The target was the DUF2187 domain-containing protein from Enterococcus.

Target sequence: MNYETIQLGQAYECQPVGLKKRITGEVIKKLDRCVVVNVERYDYIDHDEIQERCGKVVVRYEEIYGKALVSCFFS

Starting nanobody, numbered sequentially rather than by an antibody scheme: EVQLVESGGGLVQPGGSLTLSCAASGFTGNPGGMAWYRQAPGKKRELVAGIRYFGGTRYADSVKGRFTISRDNAKNSVYLQMNSLRAEDTAVYYCAAMSLGWSDDSDRVYWGQGTLVTVSS

Co-folded model of the target and the binder:
Amino acid sequence: MNYETIQLGQAYECQPVGLKKRITGEVIKKLDRCVVVNVERYDYIDHDEIQERCGKVVVRYEEIYGKALVSCFFS
Amino acid sequence: EVQLVESGGGLVQPGGSLTLSCAASGFTGNPGGMAWYRQAPGKKRELVAGIRYFGGTRYADSVKGRFTISRDNAKNSVYLQMNSLRAEDTAVYYCAAMSLGWSDDSDRVYWGQGTLVTVSS
């Protein structure tokens, strides 16, 4: 996806920088080439890394694949 | 099987306080996001407050400053402290949760049975 299509507060399925598996989470900040995402769901293989990052991850726009299809508690 | 069990509902006077509790069990891993929803008669179910596994919170505008959501990840529990209660807060309050891990069998939201809160003089 790209800067113009990404909505703050919306949950997306994406592949964060430095993680092994895709996650779902809410975009909380948009930067020039990437976004900051609050993680909602993830594969437990990434648990220690996500915990170290306090549940916030960086995702490049090209690694955002679509809106999360399940109703988000927070949107 | 996943179970969400609410408690703490009851009758309270306007201006009073209540604490709702919800205990989650049966998740393969941990519960992920947890939330409180409410439904008044004849109205649609609405989000009251939500909390992420790592502590991020969200509140409906109508409850900001009066309600506080919190969670205890060791007990897989979520709480709603409700202060300065008003008649319009009268509703059945439902606990909701999703699994934290992708390896669970669905993206479904799990719901409790609900606990009634009545705010009346």

All structures and binding effects described here were computed, and none was measured.

The first mutant was G33W/D107F. Binder Gly33, in CDR1, had grazed target Phe73, while Asp107, in CDR3, had formed a salt bridge with target Arg41 and rested against Val70. Carrying G33W/D107F, the binder was predicted to attach less firmly, and the starting design remained the parent sequence. No reliable pose emerged, so crowding by tryptophan and loss of the salt bridge were only possible explanations.

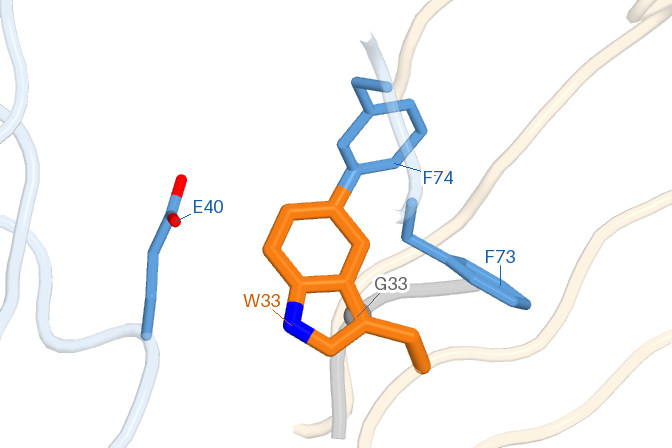
G33W is shown with target Glu40, Phe73 and Phe74, with the old side chain gray, the new one orange and target residues blue. Here and below, any dashes link polar atoms that lie close in one sampled model; the text counts only contacts that most of the models share.

In G50I/R58V/W102M, the CDR2 residues Gly50 and Arg58 had both met target Phe74, the glycine only marginally. Trp102, in CDR3, had covered target Ile23, Thr24, Tyr42 and Asp43 and hydrogen-bonded to the backbones of Arg22 and Tyr42. By the model's reckoning, this mutant was about as good a binder as the parent sequence, which was retained. Ile50 lay against Phe74 while Val58 lost touch, and Met102 kept much of the packing and the Tyr42 backbone bond, so gains may have offset losses.

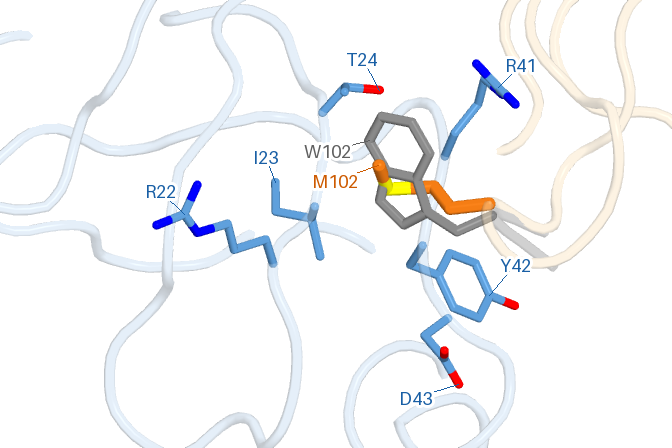
W102M is shown with target Arg22, Ile23, Thr24, Arg41, Tyr42 and Asp43.

G50H/R58H/D107G altered the same pair beside target Phe74 and removed the binder's salt bridge to Arg41. The mutant was expected to bind about as avidly as the parent sequence and was not adopted. His50 contacted Phe74, whereas His58 found no lasting partner. Binder Asp105 now paired with Arg41, suggesting that a neighbouring carboxylate could stand in for Asp107.

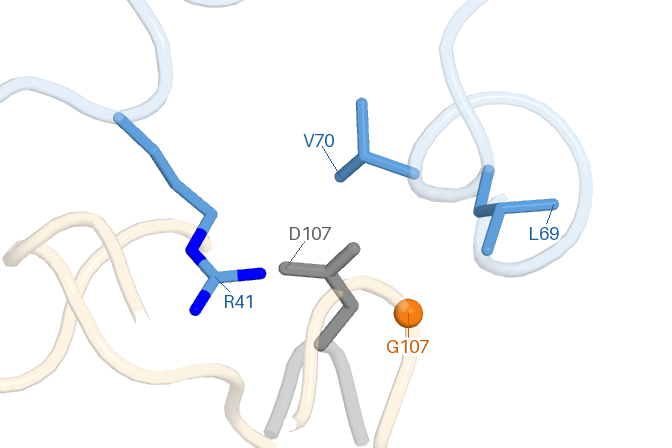
D107G is shown with target Arg41, Leu69 and Val70.

S106D replaced a CDR3 serine whose backbone had hydrogen-bonded to target Arg41. The binding prediction for S106D was a gain, and this mutant became the parent sequence. Asp106 made no persistent contact itself, but binder Ser99 gained a hydrogen bond to Arg41, while some contacts with target Phe73 and Phe74 disappeared. A shifted loop or added negative charge near Arg41 may have helped, although the contacts gave no clear explanation.

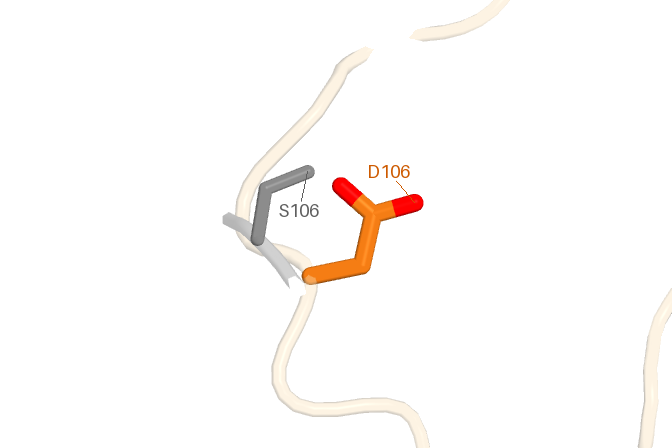
S106D is shown without target residues, none being close enough to draw.

G29V/N30I changed adjacent CDR1 residues that had lightly touched target Tyr44. Under these substitutions, interaction with the target was predicted to be strongly disfavoured, and both were discarded. The complex could not be modelled with confidence. Branched hydrophobic side chains may have prevented a loop conformation open to glycine and asparagine.

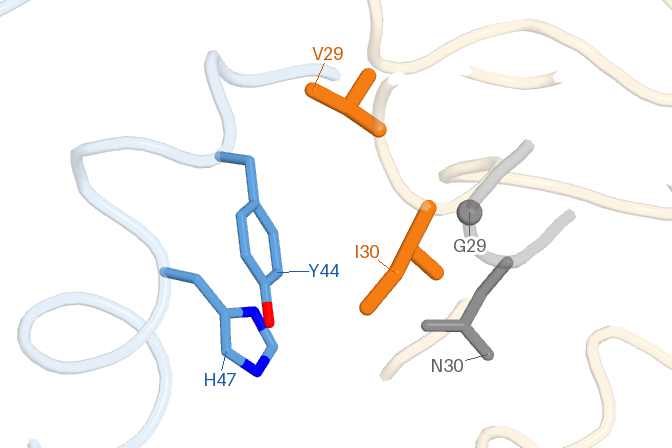
G29V and N30I are shown with target Tyr44 and His47.

G50K introduced a long, positively charged side chain where the binder's glycine had just reached target Phe73. Carrying G50K, the binder was predicted to attach less firmly, so the parent sequence stood. Lys50 found no stable partner. Although binder Arg52 gained contact with target Asn38, the backbone hydrogen bonds from binder Phe54 and Gly55 to target Lys56 and Asn38 were lost, suggesting that CDR2 had been displaced.

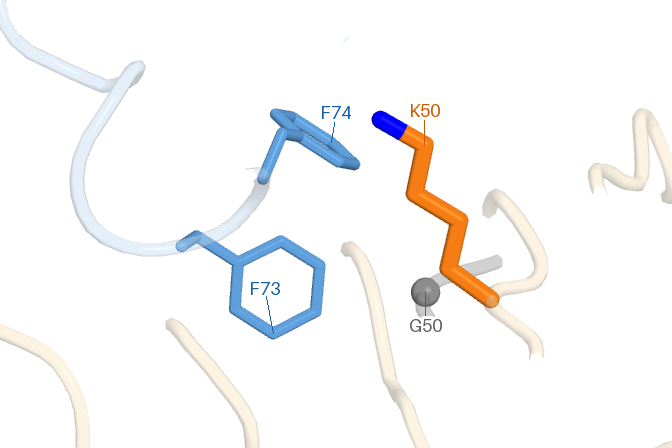
G50K is shown with target Phe73 and Phe74.

Y53I/W102E/D106Y spanned CDR2 and CDR3. Binder Tyr53 had brushed target Gln51, Trp102 had engaged target Arg22, Thr24 and Arg41 to Asp43, and Asp106 had lacked a regular partner. By the model's reckoning, the mutant was a far weaker binder than the parent sequence, and it was dropped. No dependable pose was obtained. Exchanging the broad tryptophan ring for a carboxylate was a plausible cause, but was not tested alone.

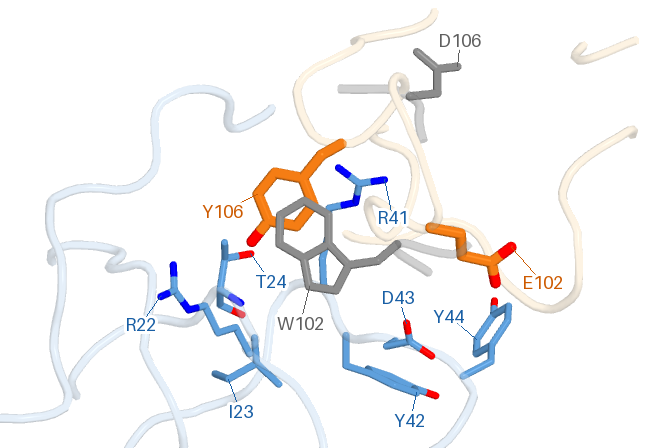
W102E and D106Y are laid onto the parent's pose, with target Arg22 to Thr24 and Arg41 to Tyr44.

G50Q placed a neutral amide at the CDR2 glycine bordering target Phe73. The binder with G50Q was expected to bind far less avidly than the parent sequence, and glycine was kept. The mutant could not be placed confidently on the target. Neither charge nor size alone explained this position, since isoleucine and histidine had been tolerated, albeit in an earlier parent and with binder Arg58 also replaced.

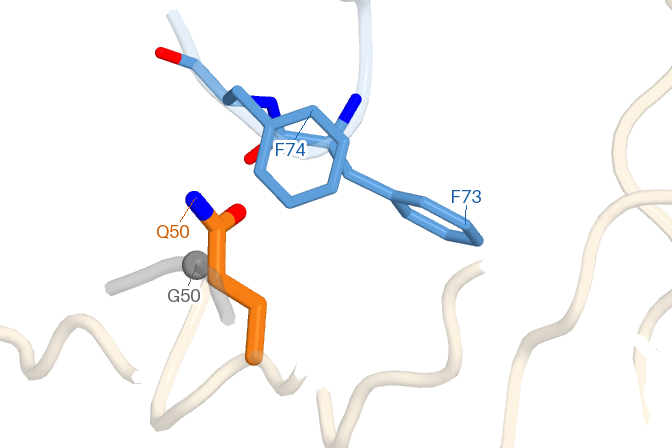
G50Q is shown with target Phe73 and Phe74.

G101H/W102Y changed neighbouring CDR3 residues. The Gly101 backbone had hydrogen-bonded to target Arg41, and Trp102 had lain across Thr24 and Arg41 to Asp43 while bonding to the Arg22 and Tyr42 backbones. The computed effect on binding was a gain, and both substitutions entered the parent sequence. His101 packed against target Tyr42 and Tyr44. Tyr102 kept the Tyr42 backbone bond, contacted Ile23, Arg41 and Tyr42, and hydrogen-bonded to the side chain and backbone of Thr24. The added ring packing, the new polar contacts or both could have accounted for the gain.

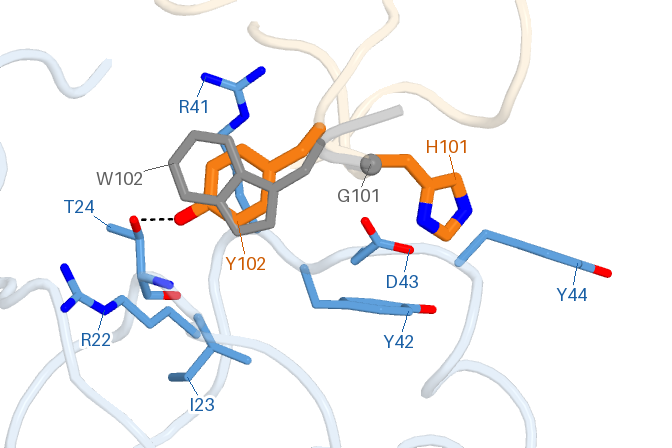
G101H and W102Y are shown with target Arg22 to Thr24 and Arg41 to Tyr44.

In F54P/H101W, the CDR2 residue Phe54 had nestled among target Val39, Tyr42, Ile50, Gln51, Cys54 and Gly55, and binder His101 had touched Tyr42 and Tyr44. Interaction with the target was predicted to be strongly disfavoured, and the pair was rejected. No trustworthy pose resulted. Proline probably could not fill the space left by the phenyl ring, although the larger Trp101 may also have contributed.

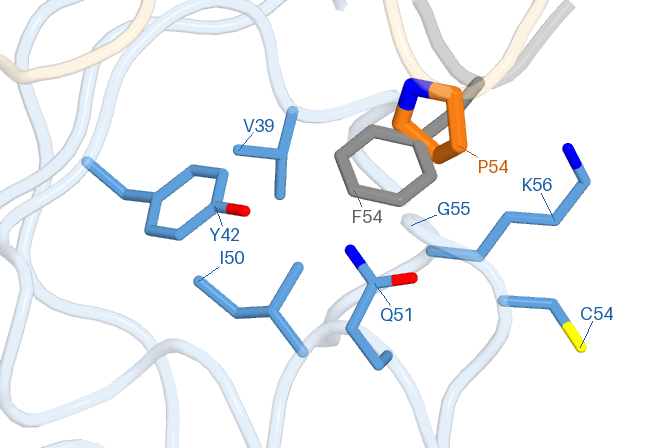
F54P is shown with target Val39, Tyr42, Ile50, Gln51 and Cys54 to Lys56.

I51L/L100R/D106E affected binder Ile51, in CDR2 at the edge of target Phe73, and the CDR3 residues Leu100 and Asp106. The leucine had packed against target Tyr42 and paired with its backbone, while the aspartate's backbone bonded to Arg41 in this parent. Carrying these substitutions, the binder was predicted to attach much less firmly, and none was kept. Both backbone bonds survived, but Arg100 hydrogen-bonded to Tyr42 instead of packing against it. Lost hydrophobic contact was thus one possible cause, inseparable here from the other changes.

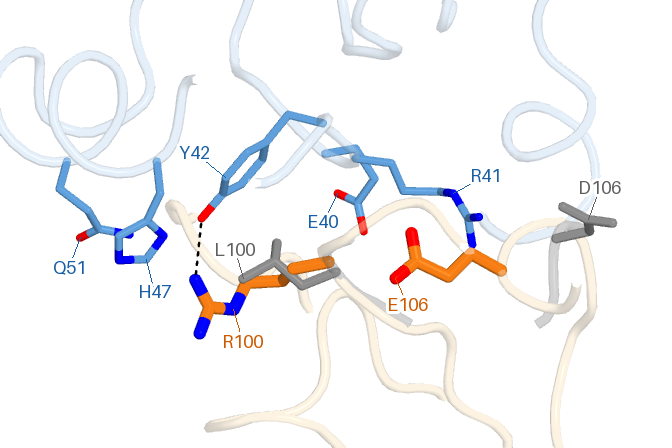
L100R and D106E are shown with target Glu40, Arg41, Tyr42, His47 and Gln51.

G33P/R52T/M98E altered every CDR. Binder Gly33 had skimmed target Cys72 and Phe73, Arg52 had paired with target Glu26 and touched Phe73 and Phe74, and Met98 had lain against target Arg41 and Val70 to Cys72. By the model's reckoning, the mutant was a stronger binder than the parent sequence, which it replaced. Pro33 contacted target Glu40, Arg41, Cys72 and Phe73, Thr52 stayed against Phe73, and Glu98 hydrogen-bonded to the Cys72 backbone. Framework Tyr37 also gained bonds to the backbone of target Phe74 and Ser75. Together these apparently outweighed the lost salt bridge and the like charges of Glu98 and target Glu40.

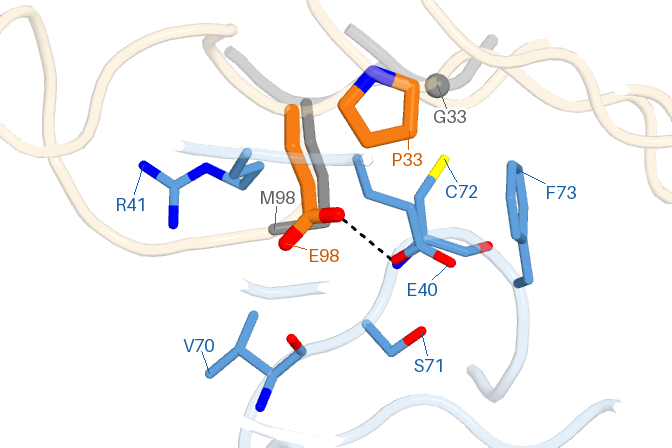
G33P and M98E are shown with target Glu40, Arg41 and Val70 to Phe73.

M34I/G50Y replaced Met34 in CDR1, which had scarcely touched target Cys72 and Phe73, and the binder's glycine beside Phe73. The mutant was expected to bind far less avidly than the parent sequence and was set aside. It yielded no reliable pose. Tyrosine may have been poorly accommodated, as lysine and glutamine seemed to be, or Ile34 may have disturbed the nanobody's own packing.

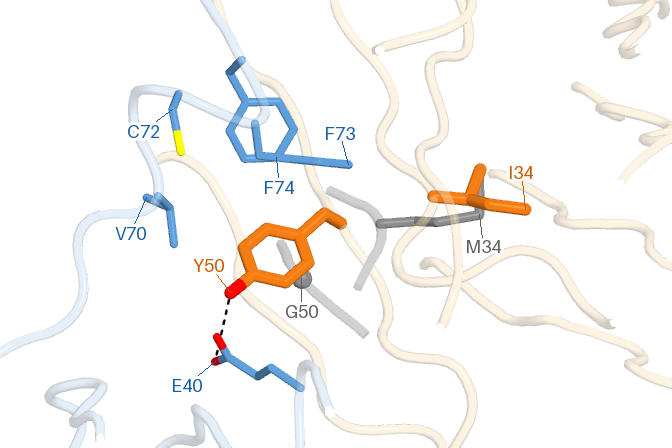
M34I and G50Y are shown with target Glu40, Val70 and Cys72 to Phe74.

V109H exchanged a CDR3 valine that had rested on target Cys72. The binding prediction was a loss, and valine was retained. His109 still met Cys72, and binder Arg58 gained contact with target Gly9, but framework Tyr37 and Trp111 lost their hold on target Ser75. The larger, more polar ring may have nudged the target's C-terminal tail away.

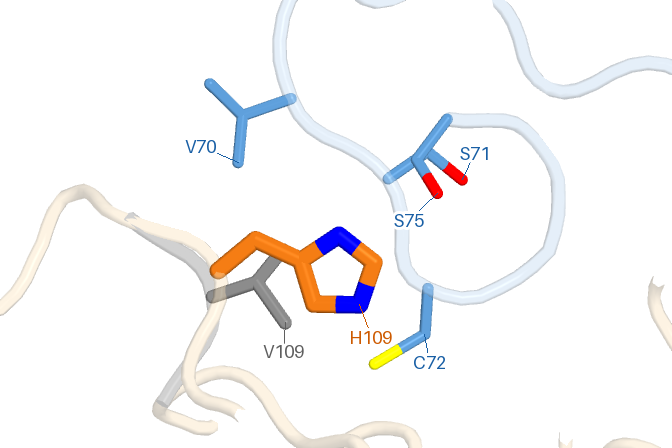
V109H is shown with target Val70, Ser71, Cys72 and Ser75.

L100Q changed only the binder leucine that had lain against target Tyr42 and paired with its backbone. Under L100Q, interaction was predicted to be strongly disfavoured, and the parent sequence was unchanged. Gln100 preserved both contacts and added a hydrogen bond to Tyr42, although binder Ala35 and Tyr37 lost contacts with target Phe73 and Ser75, respectively. The local contacts did not explain so large a loss, but together with the arginine mutant it suggested a preference for a nonpolar side chain.

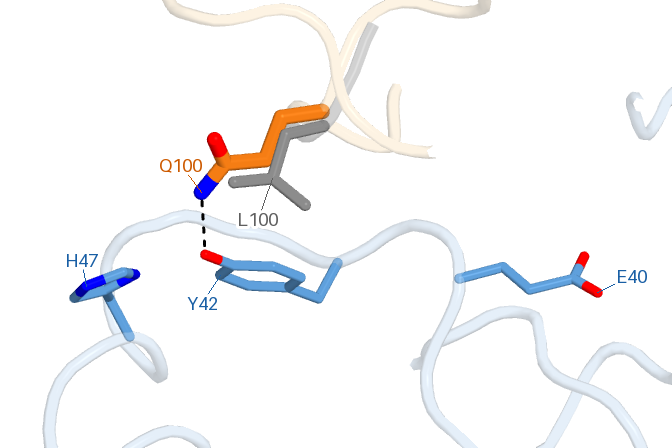
L100Q is shown with target Glu40, Tyr42 and His47.

H101F replaced the CDR3 histidine lying against target Tyr42 and Tyr44. Carrying H101F, the binder was predicted to attach with about equal firmness, and histidine stayed in the parent sequence. Phe101 met both tyrosines and also reached target His47, implying that ring packing mattered more here than histidine's polar nitrogens.

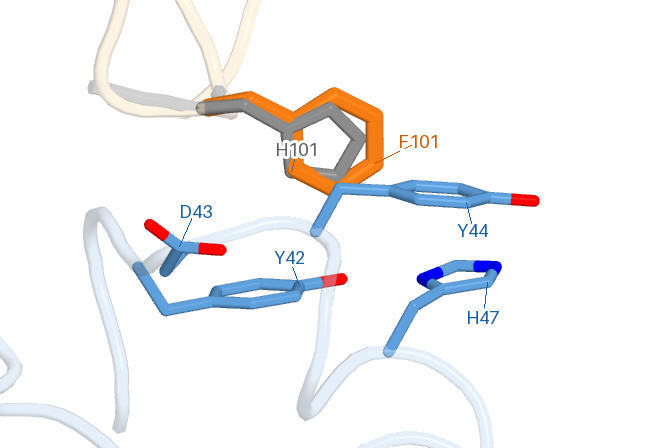
H101F is shown with target Tyr42, Asp43, Tyr44 and His47.

F54E put a carboxylate in place of the CDR2 ring surrounded by target Tyr42, Ile50, Gln51, Cys54 and Gly55. By the model's reckoning, the mutant was a far weaker binder than the parent sequence, and it was not carried forward. No convincing pose was found. As a lone substitution, it supported the inference that this pocket favoured a bulky hydrophobic group, a charge being costly to bury.

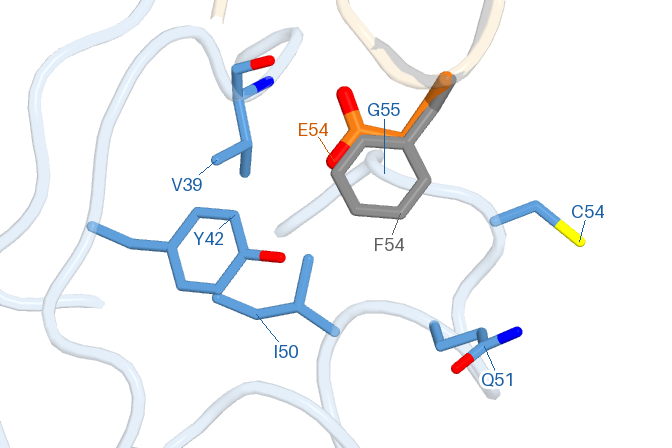
F54E is laid onto the parent's pose, with target Val39, Tyr42, Ile50, Gln51, Cys54 and Gly55.

Y102R replaced the CDR3 tyrosine that had hydrogen-bonded to target Thr24 and contacted Ile23, Arg41 and Tyr42. The binder with Y102R was expected to bind less avidly than the parent sequence, so tyrosine remained. Arg102 formed a salt bridge with target Glu13 and bonded to the Arg22 backbone, but lost the bonds to Thr24. The new charge pair apparently did not compensate for those bonds and the rigid ring.

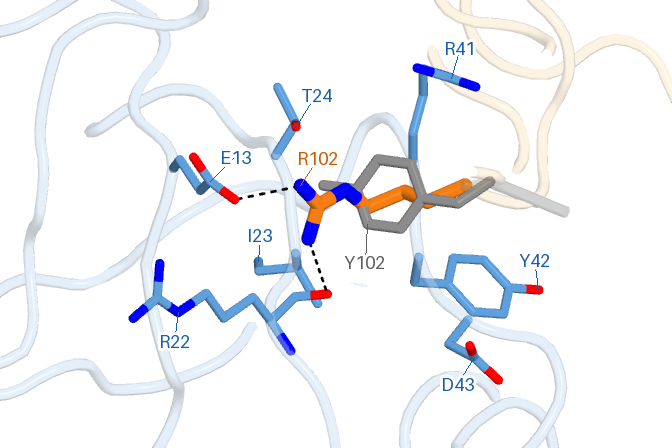
Y102R is shown with target Glu13, Arg22 to Thr24 and Arg41 to Asp43.

The best design overall carried G33P/R52T/M98E/G101H/W102Y/S106D. It was predicted to bind far better than the starting nanobody, and its interface was modelled with confidence.

Final sequence: EVQLVESGGGLVQPGGSLTLSCAASGFTGNPGPMAWYRQAPGKKRELVAGITYFGGTRYADSVKGRFTISRDNAKNSVYLQMNSLRAEDTAVYYCAAESLHYSDDDDRVYWGQGTLVTVSS

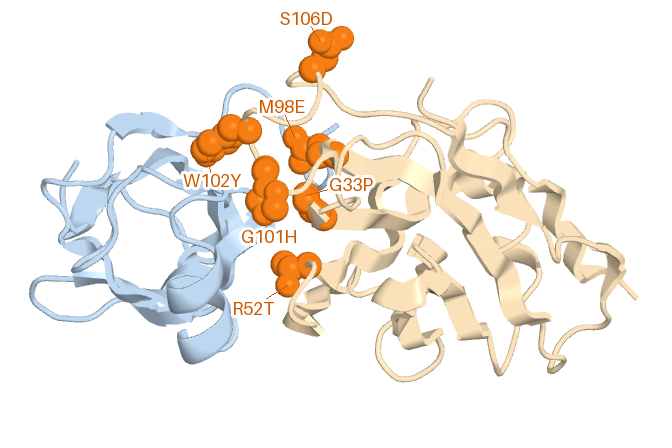
The whole final complex is shown with the target pale blue, the binder pale orange and the side chains that differ from the start as orange spheres.

Taken together, the predictions favoured a binder whose CDR3 paired with the backbone of target Tyr42 through positions 100 and 102. They preferred nonpolar leucine at 100, a ring such as histidine or phenylalanine at 101, and tyrosine at 102 reaching target Thr24. An acidic residue, normally Asp107, met target Arg41, and aspartate at 106 seemed to help indirectly. In CDR2, hydrophobic Phe54 filled the pocket beside target Tyr42 and Ile50. The target's tail, from Cys72 to Ser75, was held by binder residues including Tyr37, Val109 and Trp111, along with Pro33, Thr52 and Glu98, whose benefit was seen only as a set.

The predictions argued against glutamate at binder position 54, glutamine at 100, arginine at 102, histidine at 109, and lysine or glutamine at 50, where glycine was the safest choice. Evidence against branched residues at 29 and 30, tryptophan at 33, tyrosine at 50, proline at 54, arginine at 100 and glutamate at 102 was less direct, coming only from combined substitutions.